Interviewer: The target is a putative acetyltransferase from Vibrio caribbeanicus, or possibly one domain of it: MRIRFQTATDKEYAEHLVKSNMAPYYQARGIEWDSPRYQMSWKEFDNYEVLVGDIRVGVARFTYDDATTYIRDLQIEPGHQGQGLGSECFSHIKTRAIQRGSSRIILRAFEENPAIKLYRYLGYRKIRAGQGLIEMQLLLGNEHIKPPSL

The starting minibinder is: MTLEELKEEIKELVKEKGVEAEELLGLIQFLIDDPEDIKEVIEEFKELVETEGPEKAAKAIMNKLYLKYGVN

The two are predicted to dock like this:
Amino acid sequence: MRIRFQTATDKEYAEHLVKSNMAPYYQARGIEWDSPRYQMSWKEFDNYEVLVGDIRVGVARFTYDDATTYIRDLQIEPGHQGQGLGSECFSHIKTRAIQRGSSRIILRAFEENPAIKLYRYLGYRKIRAGQGLIEMQLLLGNEHIKPPSL
Amino acid sequence: MTLEELKEEIKELVKEKGVEAEELLGLIQFLIDDPEDIKEVIEEFKELVETEGPEKAAKAIMNKLYLKYGVN
């Protein structure tokens, strides 16, 4: 299965997908979705659609500093989950971050998010935890780490 | 304002505003590294407390932080 990232222009699609996928975590915390705030992030983030062939299946959104690629959103449509697309997205993101000259990739997740097991399997390591959140890092650049067998 | 001065201000806010401020200020410390960004969020929280009360203000700011800093 070959994925690609394409510059996203459909922020309504992206907002709907992220809101829908993240709703259980927000509901558990009593936090309401803030659409104006999400729309402001569109101007601040580097936004991509995730495609398989010509089929849009998700969203990937980033920010950067000198040494770091930050994954701000990575969301796959529920109907396309469980098919290895998450792992393919992270492989693509790793290549992209290396090409940009990043020395690391950072993401944050709610601690109960089951995707944390996938992140750890892909070589991300916890660097902070607190407030119901976990921050994970993948170091880039010096050594190729063999992907584990799936 | 220095990071140490901001930390002292956070302690005073927790003392004055209770549990809701404690949760928000812990999140600020986890998500935000830049002292100027911390200062801006604290000032916004203080302003919102005056109009909405500490519980509603804390939740509104926490919602902003989750979206601004991207949590998966």

Designer: All structures and binding changes discussed here are computed predictions, not experimental observations.

Interviewer: What do E23R and L27R do in the binder's second helix?

Designer: Predicted binding is reduced. Both old residues only graze the target, as does the new R23. R27 lies against target Q131 and L133 and hydrogen-bonds to the Q131 backbone, but brings its positive charge near target R29. Repulsion may outweigh the gains, though neither replacement is tested alone.

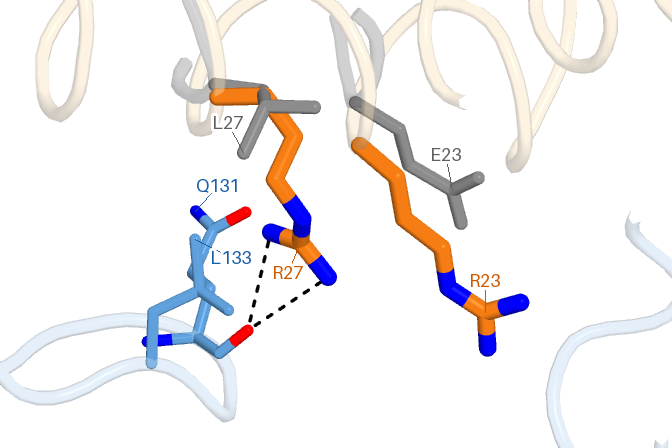
L27R and E23R near target Q131 and L133, with old side chains gray, new ones orange and target residues blue. These views use one predicted model apiece and draw its polar contacts as dashes; a bond that most other predictions lack is treated as absent in the text.

Interviewer: And L31E, further along that helix?

Designer: This variant has reduced predicted binding. The leucine rests against target R108 and L133, and its backbone hydrogen-bonds to R108. Glutamate yields no reliable placement, suggesting that an opposite charge near R108 cannot substitute for nonpolar contact.

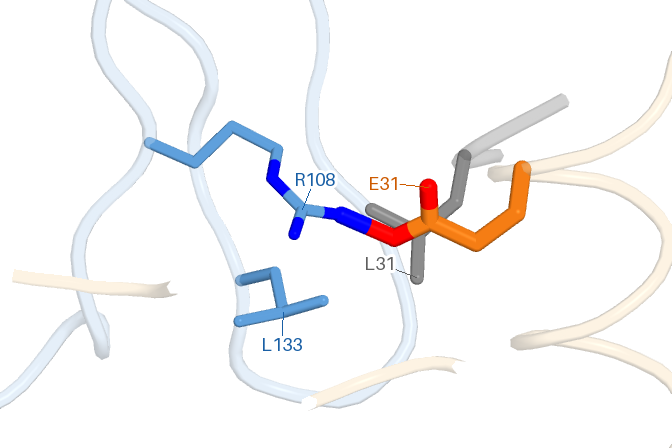
L31E with target R108 and L133.

Interviewer: What about L31R, with K64A in the fourth helix?

Designer: Together they reduce predicted binding. A64 still touches target R37 and removes a like-charge pairing, but R31 only brushes target R108 and R128, losing leucine's contacts. Given the glutamate result, I suspect position 31 disfavors either charge.

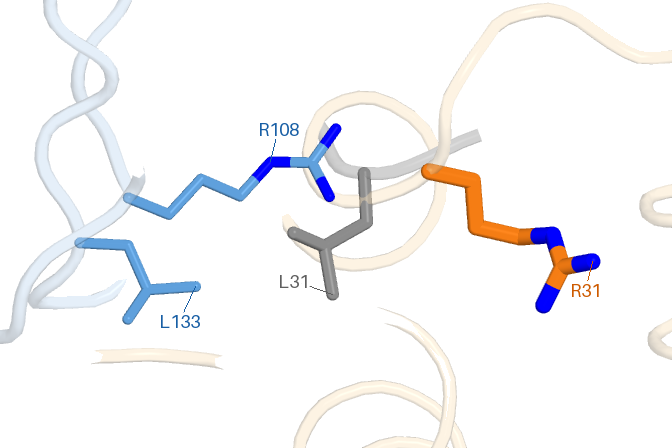
L31R with target R108 and L133.

Interviewer: How does F30D fare, in the second helix?

Designer: Predicted binding is greatly reduced. The phenylalanine spreads across target R128, A129, G130, L133 and I134, while the aspartate variant cannot be placed with confidence. A short, charged side chain probably cannot cover that surface.

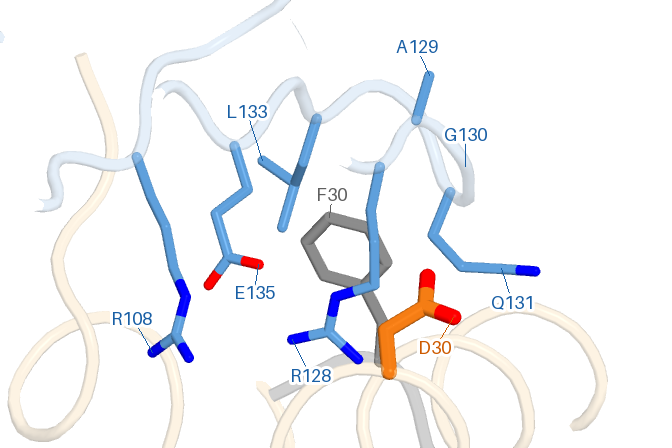
F30D laid onto the earlier design's pose, near target R128, A129, G130 and L133.

Interviewer: What happens with I10M in the first helix and L67I in the fourth?

Designer: Predicted binding is improved, and this variant becomes the parent sequence. Position 10 has no lasting target contact with either residue. L67 meets target Y26, W33, D34 and R37, whereas I67 meets R37 and Y38. Binder L27, K59 and Y66 gain contacts, while some others vanish. Branching nearer the backbone may reseat the helix, but neither replacement can be credited alone.

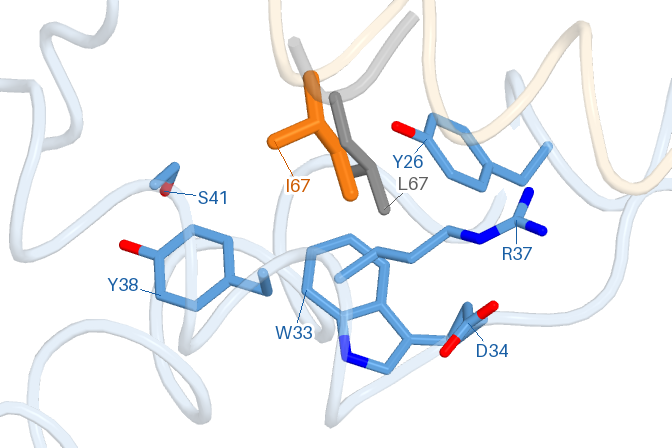
L67I among target Y26, W33, D34, R37 and Y38.

Interviewer: And N63F, also in the fourth helix?

Designer: It improves predicted binding and joins the parent sequence. Asparagine touches only target I31, while phenylalanine reaches Y26, I31, W33, D34, R37 and Y38. The ring appears to fill an aromatic-rich hollow, including space that the binder's original L67 bordered.

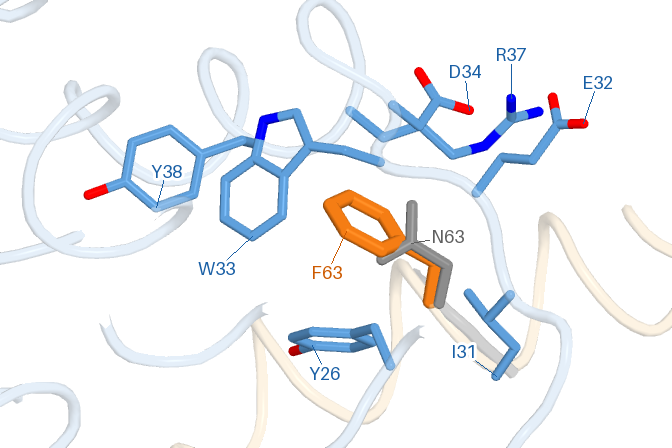
N63F among target Y26, I31, W33, D34, R37 and Y38.

Interviewer: What does F30R do?

Designer: Predicted binding is essentially unchanged, so phenylalanine stays. Arginine keeps the backbone hydrogen bond to target R128 and covers R128 through G130, but loses Q131 and L133. Binder D33 gains a salt bridge to target R128. That bridge and arginine's long carbon chain may compensate in ways aspartate cannot.

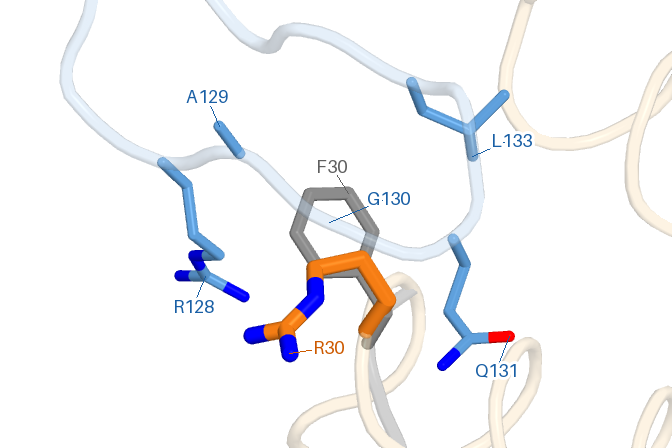
F30R with target R128, A129, G130, Q131 and L133.

Interviewer: How about G26K in the second helix and Y69H in the fourth?

Designer: The pair leaves predicted binding about the same and is not kept. Lysine leans on target Q131, which glycine hardly reaches. H69 retains tyrosine's hydrogen bonds to target R72 and R108, which use the binder's backbone and so need no particular ring.

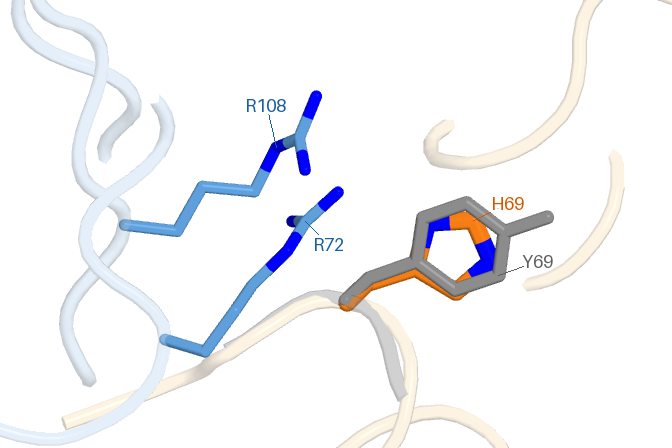
Y69H with target R72 and R108.

Interviewer: And V19P with E23K, both in the second helix?

Designer: Predicted binding is improved, and both enter the parent sequence. Position 19 stays clear of the target, and position 23 still only skims target Q131. Binder K59 moves its hydrogen bond from the backbone of target R29 to that of G30. These contacts do not explain the gain.

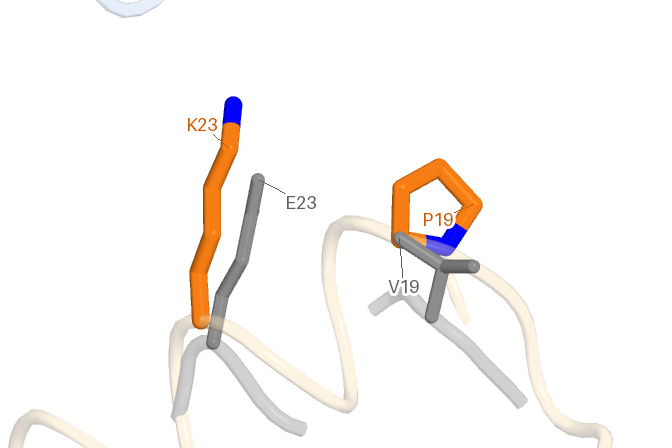
E23K and V19P, with no target residue close enough to be drawn.

Interviewer: What comes of N72L, at the binder's C-terminus?

Designer: There is no real change in predicted binding, so asparagine remains. Leucine gives up side-chain hydrogen bonds to the backbone of target L74 and R108, but nestles against D73, R108 and A109. Its own backbone still bonds to target R108, F110 and N113. Packing seems to offset the lost polar contacts.

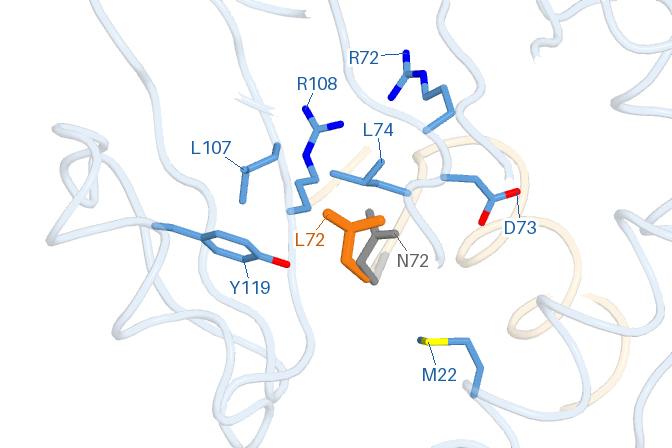
N72L near target D73, L74 and R108.

Interviewer: What about K68Y and Y69W in the fourth helix?

Designer: Predicted binding holds steady, and neither is adopted. K68 scarcely reaches target F45 and R72, whereas Y68 touches S41 and E44 and hydrogen-bonds to the S41 backbone. W69 preserves the existing backbone bonds, while binder L31 loses contact with target R108. The added contacts bring no net benefit.

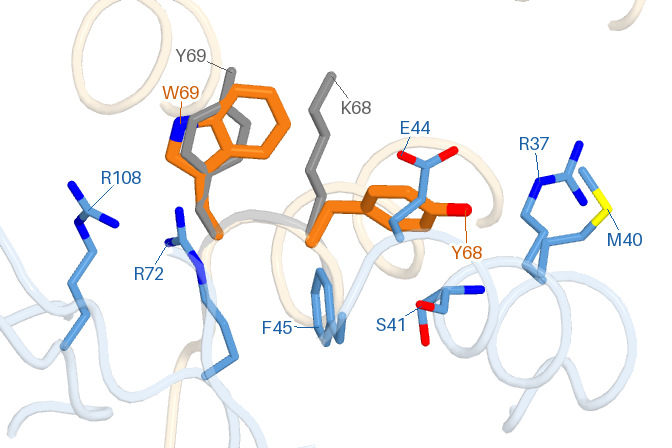
K68Y and Y69W near target S41, E44, R72 and R108.

Interviewer: And L48A in the third helix?

Designer: Predicted binding is about unchanged, and the parent sequence stands. Alanine loses only leucine's glancing contact with target R37, which apparently contributes little.

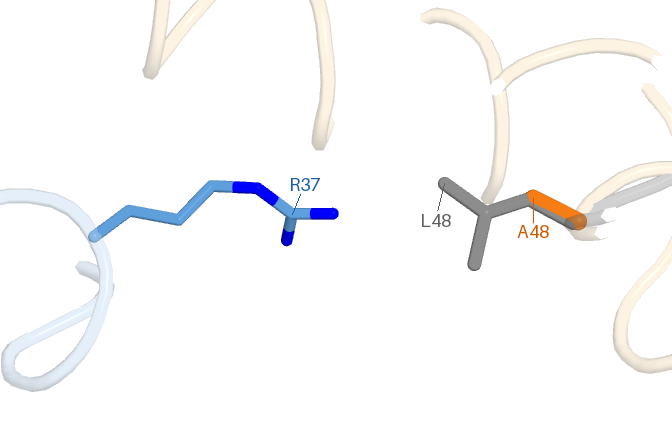
L48A with target R37.

Interviewer: How does Y69F do by itself?

Designer: It makes little difference to predicted binding and is set aside. The binder's backbone still bonds to target R72 and R108, so tyrosine's hydroxyl looks dispensable.

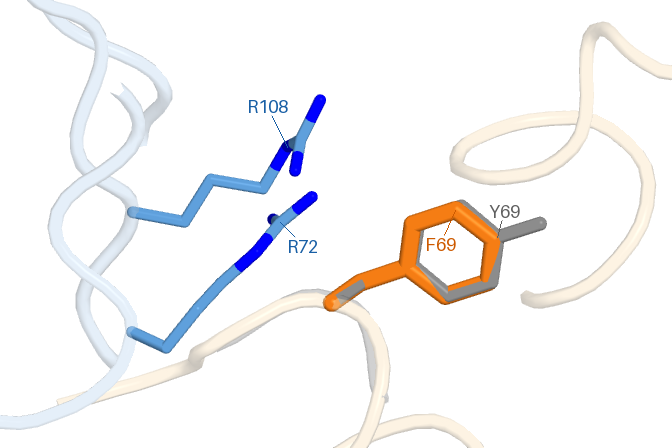
Y69F with target R72 and R108.

Interviewer: What happens with F63W and K68P in the fourth helix?

Designer: Predicted binding is sharply reduced, and the complex has no dependable arrangement. Tryptophan may be too big for the hollow around target W33 and Y38. Alternatively, proline, which lacks a backbone NH, may distort the helix despite K68's marginal contacts. The two effects cannot be separated.

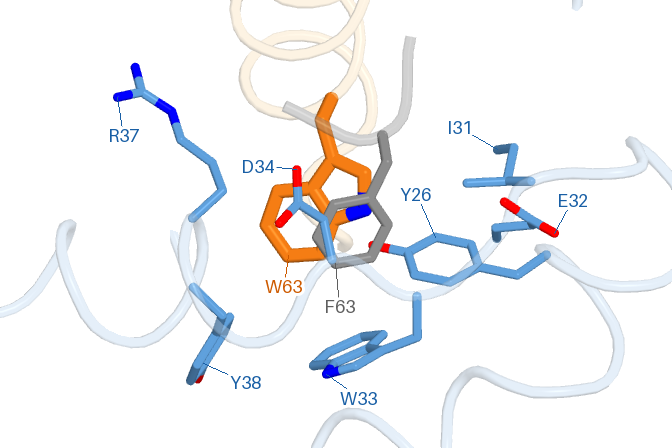
F63W among target Y26, I31, W33, D34, R37 and Y38.

Interviewer: And G26V with F30W in the second helix?

Designer: This combination reduces predicted binding. Valine gains contact with target Q131, and tryptophan touches the same residues as phenylalanine. Binder N72 loses a hydrogen bond to the target's R108 backbone. Extra bulk might shift the binder, but the contacts give no clear cause.

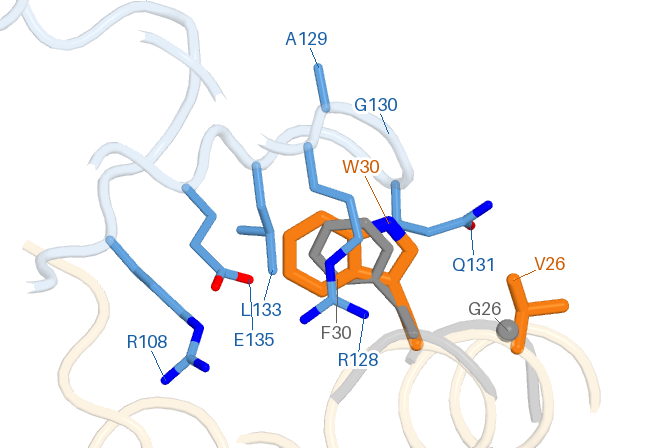
F30W and G26V near target R128, A129, G130, Q131 and L133.

Interviewer: What does V71E do in the C-terminal loop?

Designer: Predicted binding is reduced. Valine sits against target A109, F110 and L133, while glutamate leaves that patch and only brushes I71, R72, D73 and R108. Binder N72 also loses its backbone bond to target F110. The nonpolar patch probably disfavors a charge.

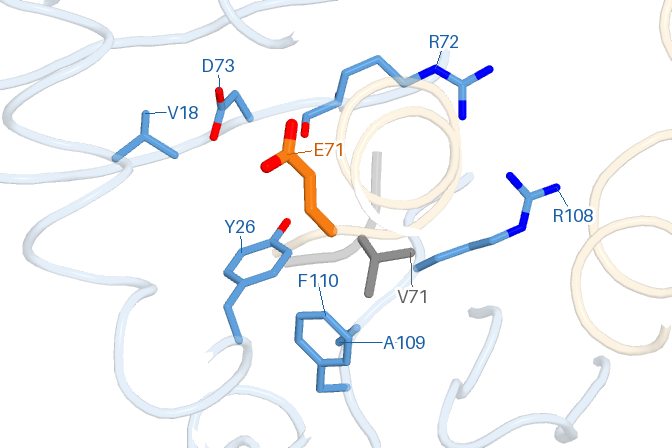
V71E near target R72, D73, R108, A109 and F110.

Interviewer: How about K23L in the second helix, with G70R in that loop?

Designer: The variant shows a large reduction in predicted binding. Position 23 remains peripheral. Glycine has little target contact, whereas R70 hydrogen-bonds to target Y26, forms a salt bridge with D73 and touches F110. However, binder V71 moves from target A109, F110 and L133 to I71 and L107. That displacement plausibly costs more than arginine gains, although G70R is not tested alone.

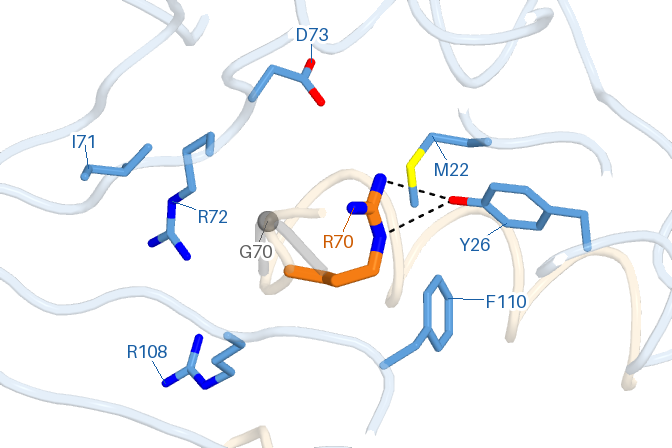
G70R near target Y26, D73 and F110.

Interviewer: And G26I in the second helix, with V71F in the loop?

Designer: Here predicted binding is reduced. Isoleucine adds contact with target Q131, and F71 keeps valine's partners while adding R108. Yet binder F30 loses target G130 and Q131, and binder L31 loses L133. Either larger side chain could be pushing the second helix away.

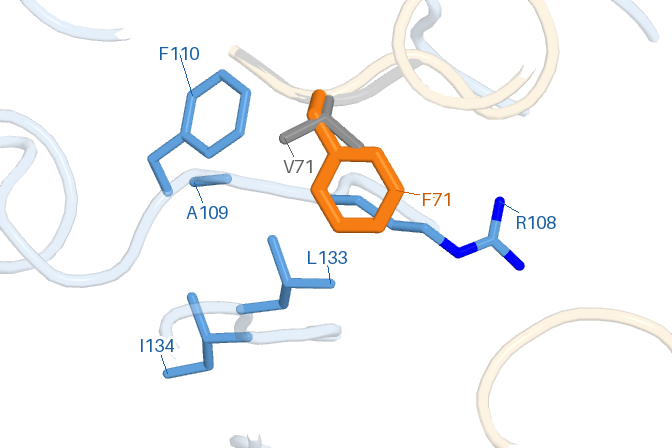
V71F near target R108, A109, F110 and L133.

Interviewer: Which design is best overall?

Designer: The parent sequence carrying I10M, V19P, E23K, N63F and L67I, whose predicted binding is greatly improved over the start, with a confidently modelled interface: MTLEELKEEMKELVKEKGPEAEKLLGLIQFLIDDPEDIKEVIEEFKELVETEGPEKAAKAIMFKLYIKYGVN

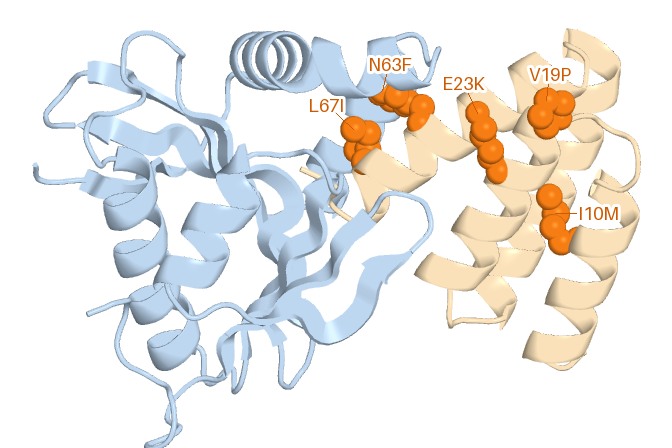
The final complex, with the target pale blue, the binder pale orange and side chains that differ from the start as orange spheres.

Interviewer: What does this target want from a binder?

Designer: The predictions favor phenylalanine at binder position 63, in the hollow lined by target Y26, I31, W33 and Y38, with nonpolar I67 beside it and Y66 reaching toward target F110. Around target L133, they favor leucine at 31, compact valine at 71, and a side chain at 30 long enough to cover target R128 through G130, such as phenylalanine or arginine. Binder positions 69 and 72 supply backbone hydrogen bonds and tolerate the side chains tried.

The predictions disfavor aspartate at 30, charge at 31 and glutamate at 71. Paired replacements also suggest caution with arginine at 27 or 70, tryptophan at 30 or 63, proline at 68, phenylalanine at 71 and branched residues at 26. New contacts appear most useful when they leave the existing nonpolar ones in place.